Redesigning a nanobody against a bacterial terminase

The target is a bacterial terminase, or possibly one domain of it: MKPPKYLKRPGRQLFRRIQAEYGITDAGGIALLVRAAECQDRLAAAWKIIDEEGEVTRDRYGNSRLHPAMALEKDARAGFLQAMKQLNLDVEPLKSPGRQGKKF

The starting nanobody, numbered sequentially along its chain, is: QVQLQESGGGLVQAGGSLRLSCAASGRTFSIFVMGWFRQAPGKEREFVAAISNSGSLTKYVDSVKGRFTISRDNSKNTVYLEMNSLKPEDTAVYYCGANLGSWPRAGQPDDYDYWGQGTQVTVSS

Backbone model:
Amino acid sequence: MKPPKYLKRPGRQLFRRIQAEYGITDAGGIALLVRAAECQDRLAAAWKIIDEEGEVTRDRYGNSRLHPAMALEKDARAGFLQAMKQLNLDVEPLKSPGRQGKKF
Amino acid sequence: QVQLQESGGGLVQAGGSLRLSCAASGRTFSIFVMGWFRQAPGKEREFVAAISNSGSLTKYVDSVKGRFTISRDNSKNTVYLEMNSLKPEDTAVYYCGANLGSWPRAGQPDDYDYWGQGTQVTVSS
């Protein structure tokens, strides 16, 4: 199945790879994959802005401010992870309450 | 769950080249930001290079820019580090790591959920 034409390269590549890897063909699964691909496009755009401008900006008084693209990145990443979780893919990172200090 | 295994390390003379590979097992490799880090004895693990999950974005520590190239082949579940013009200060154990979706912090080892065992790179003068 072809990805929607409005997707940019990052979203289209994600769509094709996940669909091929998991054989997603049902309408509900395709809708979730499209959502994940849309979020991937927003992530790539926000990531490029953050790489070019930094996570923190300074106003004319020297005060630090979080770059607005960080909020966009956070929202798109949350949407991406939620869509992947709803697809029931094995992608959840390991987290445990009260974990000991970091290894390495 | 992702398991990572580095290979391609070794001993090389200054000015030489090596290509490191990191093979991933497990599903959904194509959603991870991948990074290369290195650790010299008595030092903390330091960032070397990262590549976004689609491969469209890369970043490098300044000391390796122009000498090292990170790439990935999602069809082979593999990330690579081509290291050219090697210097003695590049000597370290090189680790690959996988990070779910945190590109702005791709240089921060604390944001990586999975790590390989490491491969030794030694550059003789």

All structures here are computed, and each change in binding reflects how a structure prediction model rates that variant's interface, not a measurement.

We begin with T28I, in the nanobody's CDR1, and the modelled interaction gets weaker. The substitution trades a hydroxyl for a more hydrophobic side chain. The model cannot place the nanobody reliably with either residue, so we have no contacts to explain the drop. The starting design remains the parent, the best design so far, on which the next trial is built.

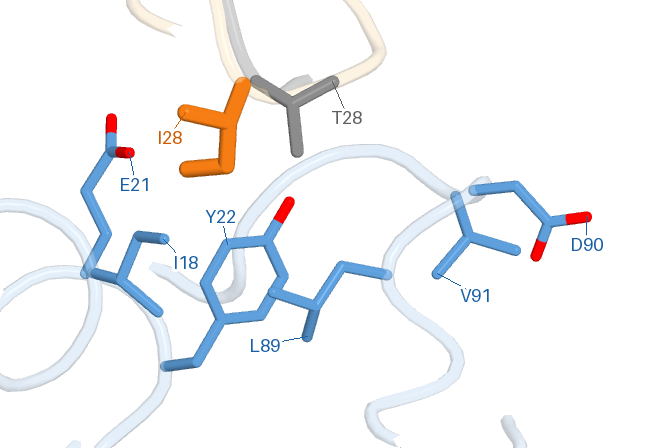
T28I near target I18, E21, Y22, L89, D90 and V91, with the old side chain in gray, the new one in orange and target residues in blue. These views use one predicted model apiece and draw its polar contacts as dashes; the text goes by what most predictions agree on, which may be fewer bonds.

Next is D110G, in CDR3, which is predicted to be neutral. Removing the acidic side chain leaves the binding position as uncertain as before, and the parent stays as it is.

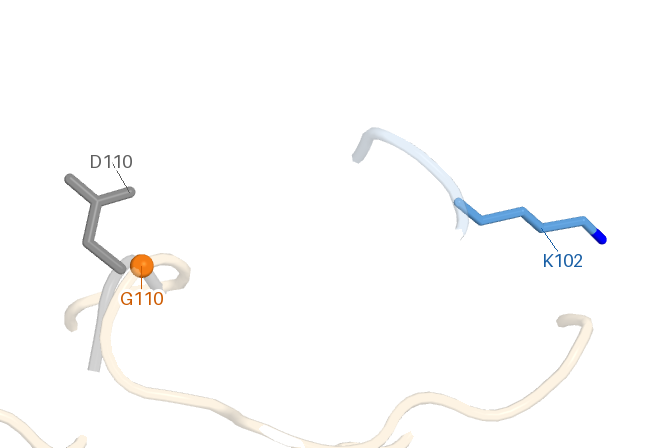
D110G, shown with target K102.

Also in CDR3, we have P104L, and the modelled interaction gets much stronger. With proline there is no dependable placement. With leucine the nanobody settles, and the new side chain lies against target W47, I50, M70 and E73. That is a largely hydrophobic patch, and leucine plausibly anchors the loop in it, though freeing the backbone from proline's ring may also contribute. This variant becomes the parent.

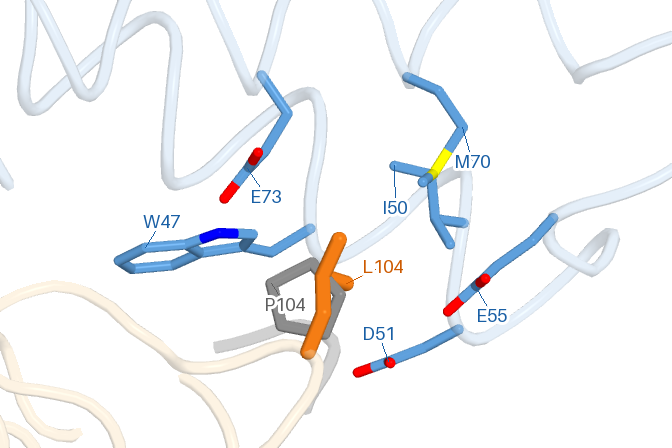
P104L among target W47, I50, D51, E55, M70 and E73.

Back in CDR1, S30F is computed to be favorable. The serine touches only target R17, whereas phenylalanine also reaches L14 and I18 on the same helical surface. In the nanobody's framework, the backbone of N74 gains a hydrogen bond to target R17. A larger nonpolar group probably covers this surface better than a small polar one, and we carry F30 forward.

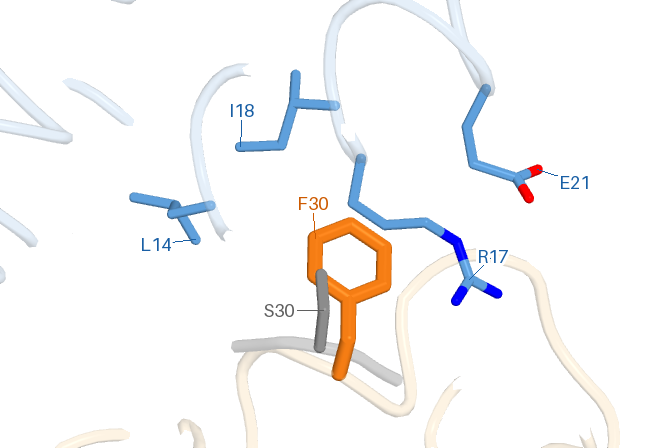
S30F beside target L14, R17, I18 and E21.

Now consider K59E, in CDR2. It is predicted to be strongly deleterious. In the parent, the lysine forms a salt bridge with target D51, and after the charge reversal the model no longer finds a reliable placement. The likely cause is that an attraction has become a repulsion between acids. We keep the lysine.

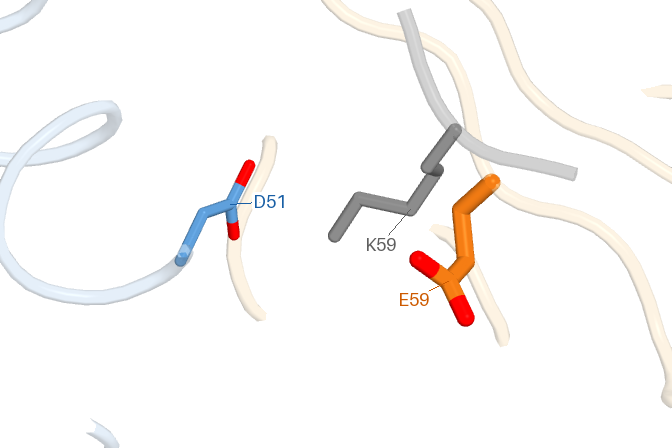
K59E, shown with target D51.

With L104Y, in CDR3, the modelled interaction gets weaker. Tyrosine still meets target I50, M70 and E73, and it reaches E55, but it gives up leucine's contact with W47. The nanobody's I31 also switches from target M84 to F80. A long, flat ring with a polar tip seems to fit this patch less well than a branched aliphatic group, so leucine stays.

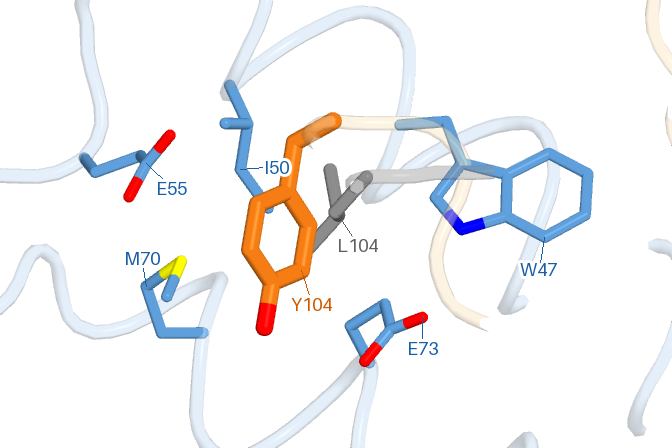
L104Y with target W47, I50, E55, M70 and E73.

We return to CDR3 position 110 with D110S, which leaves the predicted binding about the same. The aspartate has no consistent partner on the target, and the serine rests against target K103 to no evident benefit. As with glycine, losing the acid matters little. The parent is unchanged.

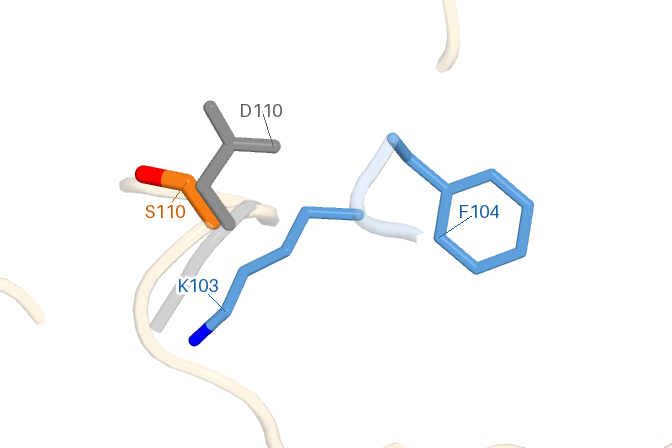
D110S near target K103 and F104.

In CDR2, S54T is computed to be neutral. The serine only grazes target P10, Q13 and Q40, and threonine, with its extra methyl, sits more fully against P10 and Q40. That closer fit brings no clear advantage, so we retain serine.

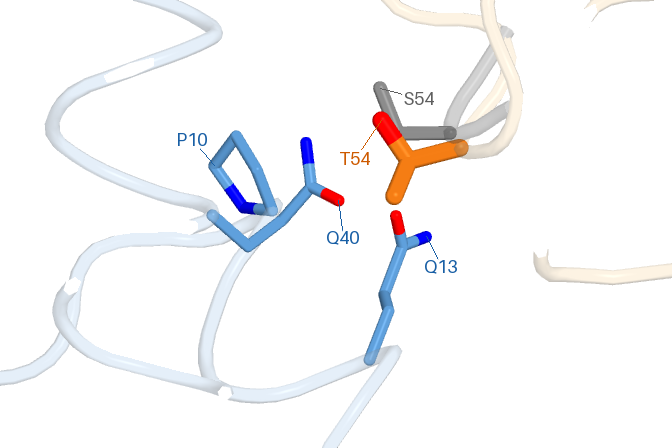
S54T beside target P10, Q13 and Q40.

One residue earlier in the loop comes N53I, and the modelled interaction gets far weaker. The asparagine makes a hydrogen bond to target Q40. Isoleucine cannot make that bond, and the nanobody's placement becomes uncertain. From this trial alone, the cause could be either the missing amide or crowding by a branched side chain. It is not carried forward.

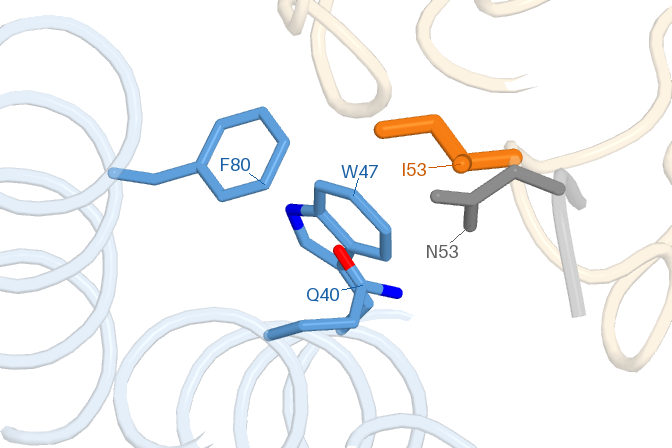
N53I with target Q40, W47 and F80.

At the same position, N53A is predicted to be strongly deleterious. Again the side chain cannot bond to target Q40, and again there is no dependable placement. Alanine is too small to crowd anything, so the simplest reading of both trials is that the asparagine's polar amide matters. N53 stays.

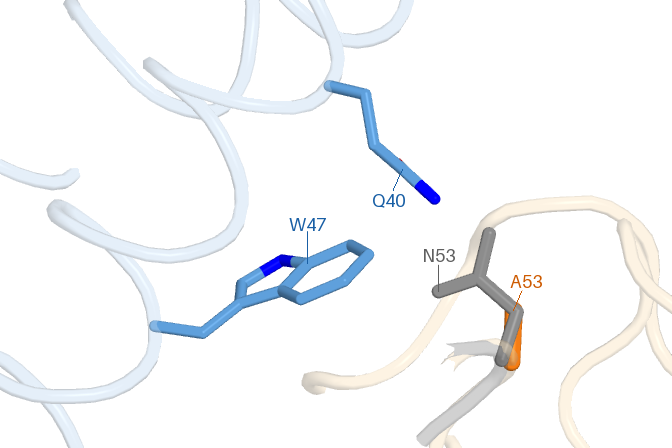
N53A with target Q40 and W47.

Moving to CDR3, L100E is computed to be unfavorable. Leucine sits against target L81, while glutamate only brushes it, and the whole nanobody shifts. Its R27 exchanges a hydrogen bond to the backbone of target E21 for a backbone hydrogen bond with Y22 and a contact with D90, and its F30 picks up target M84. These new contacts do not make up for what is probably a poor match between a charge and a hydrophobic surface. We keep the parent.

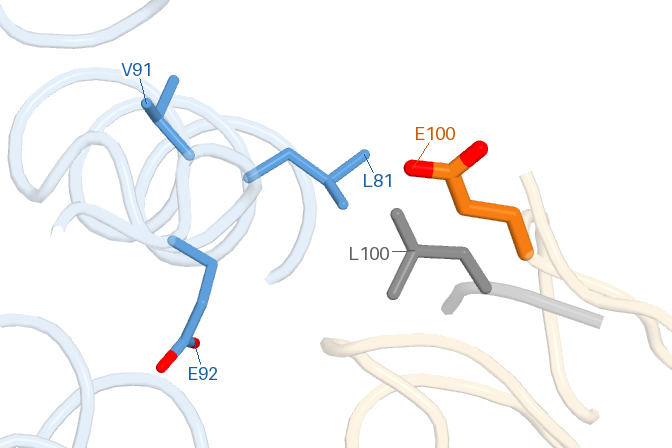
L100E near target L81, V91 and E92.

With S56D, in CDR2, the modelled interaction gets stronger. The serine has no lasting contact with the target, but aspartate forms a salt bridge with target R9, and the nanobody's I31 gains a contact with target F80. Placing an acid within reach of an arginine is a plausible source of the gain. D56 joins the parent.

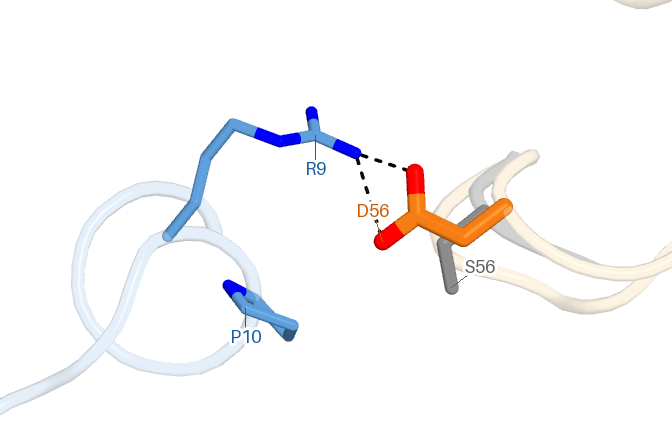
S56D beside target R9 and P10.

The substitution Q108R, in CDR3, is predicted to be neutral. Neither glutamine nor arginine engages the target consistently, so the added charge apparently has nothing to act on. We leave the glutamine in place.

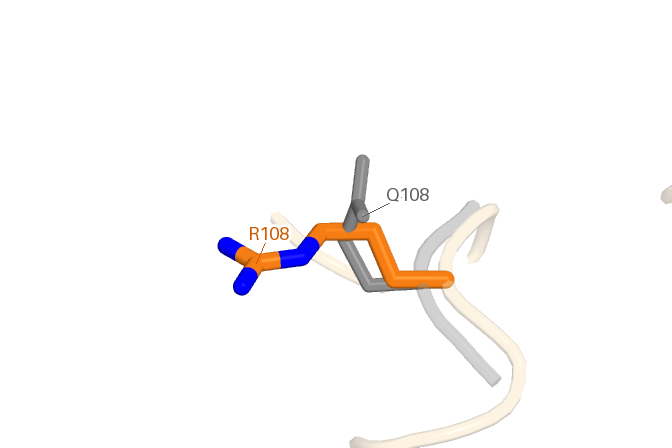
Q108R, with no target residue close enough to be drawn.

In CDR1, T28F makes no appreciable difference to the modelled interaction. Threonine touches target V91, and phenylalanine extends that to I18, Y22 and L89. But the nanobody's I31 loses target M84, and its L100 loses target L81. The local gain may be offset by those losses, which is why we look at the whole interface when judging a larger side chain. Threonine stays.

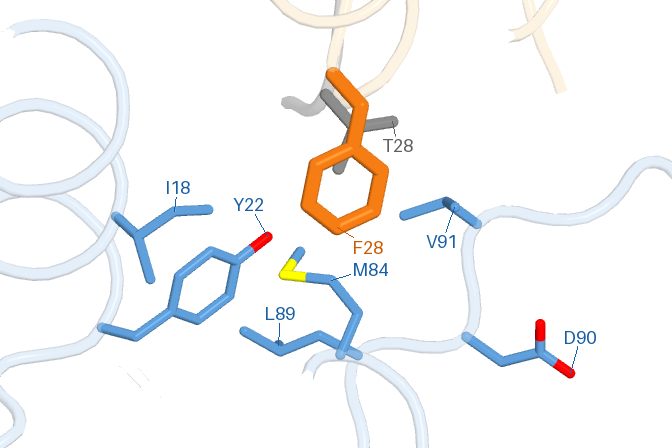
T28F among target I18, Y22, M84, L89, D90 and V91.

Next we take S52T, in CDR2, which is predicted to be beneficial. Serine only skims target W47, while threonine makes firm contact, probably because its added methyl fills a small gap beside the ring. Elsewhere, the nanobody's L100 takes over the contact with target F80 from I31, and its K59 loses the salt bridge to target D51. That bridge is therefore dispensable here, which suggests that K59E suffered from the added negative charge more than from the missing bridge. We adopt T52.

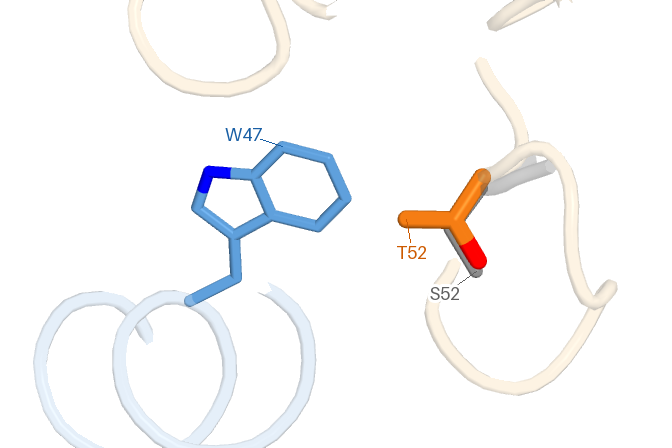
S52T next to target W47.

For L104H, in CDR3, the computed effect is unfavorable. Histidine touches target E55 and M70 but lets go of W47, I50 and E73. The nanobody's K59 regains its bridge to target D51, its S102 forms a hydrogen bond to target R77, and target F80 passes back from L100 to I31, yet these changes do not compensate. Both histidine and tyrosine lose W47, supporting the idea that leucine's shape and nonpolar character suit this patch. The parent keeps L104.

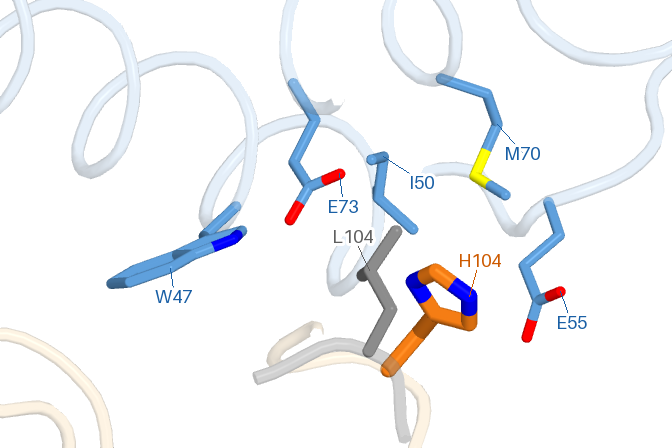
L104H with target W47, I50, E55, M70 and E73.

In CDR1, F30L is predicted to be neutral. Leucine keeps target R17 and touches Q13 in place of L14 and I18, while the contact with target F80 moves from the nanobody's L100 to I31. So neither the aromatic ring nor its exact partners seem essential, and a sizeable nonpolar side chain may be enough. With nothing gained, we stay with phenylalanine.

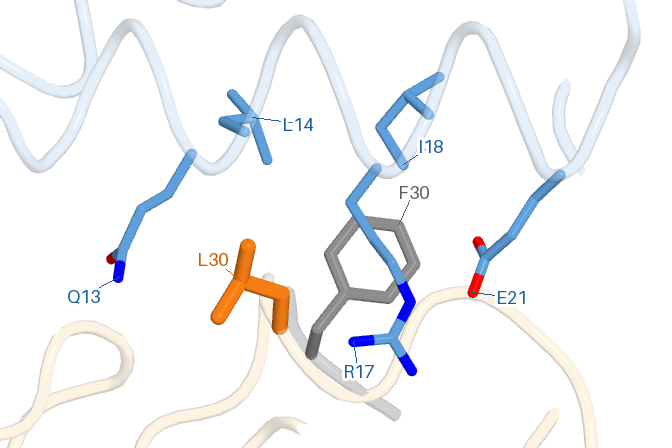
F30L beside target Q13, L14, R17, I18 and E21.

With L100V, in CDR3, the modelled interaction stays about as strong. Valine meets target F80 and L81, just as leucine does. Taken with the glutamate result, this suggests that being nonpolar matters more here than exact length. The parent is retained.

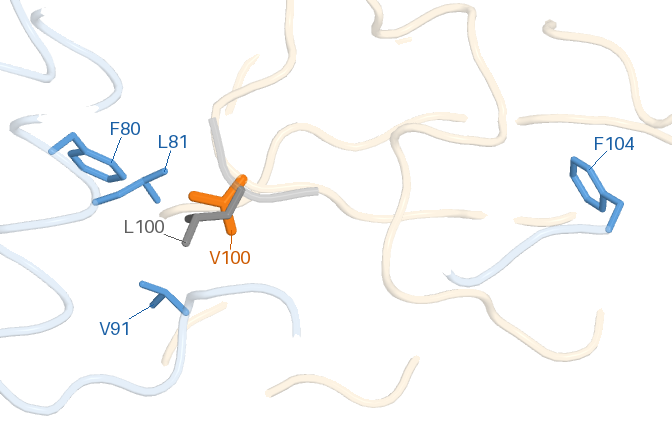
L100V near target F80, L81, V91 and F104.

The best design overall carries S30F, S52T, S56D and P104L. It has a confidently modelled interface, and its predicted binding is far stronger than that of the starting nanobody.

Its sequence is: QVQLQESGGGLVQAGGSLRLSCAASGRTFFIFVMGWFRQAPGKEREFVAAITNSGDLTKYVDSVKGRFTISRDNSKNTVYLEMNSLKPEDTAVYYCGANLGSWLRAGQPDDYDYWGQGTQVTVSS

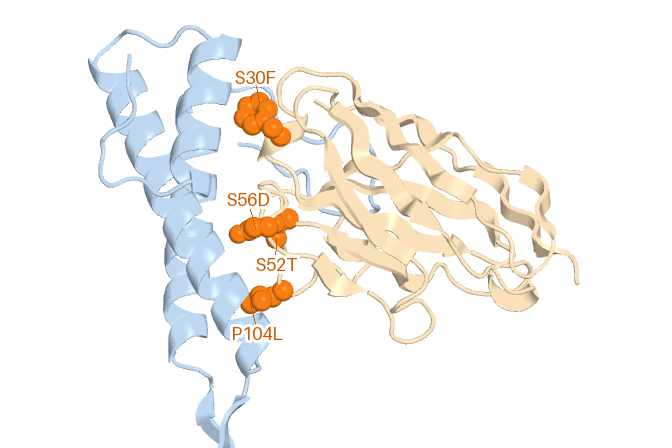
The final complex, with the target in pale blue, the nanobody in pale orange and the side chains that differ from the start as orange spheres.

So what does this target want from a binder? The predictions favor, above all, nonpolar contact around target W47. Leucine at nanobody position 104 covers W47, I50, M70 and E73, threonine at 52 adds to the contact with W47, and the unchanged L57 and W103 lie against the same ring. They also favor a sizeable hydrophobic residue at nanobody position 30, phenylalanine or leucine, beside target R17, and an aliphatic one at 100, leucine or valine, against target F80 and L81.

Among polar residues, the predictions favor keeping the nanobody's N53 for its hydrogen bond to target Q40. They also favor aspartate at 56 and lysine over glutamate at 59, although neither salt bridge is a feature of the final model. That model does show the nanobody's W103 hydrogen bonding to target D51 and its D113 pairing with target K102, but no trial tests those positions.

The choices to avoid, by these predictions, are proline or a polar ring at nanobody position 104, a nonpolar replacement at 53, and glutamate at 59 or 100. The substitutions tried at 54, 108 and 110 make little computed difference, and added hydrophobic bulk at 28 brings no predicted gain.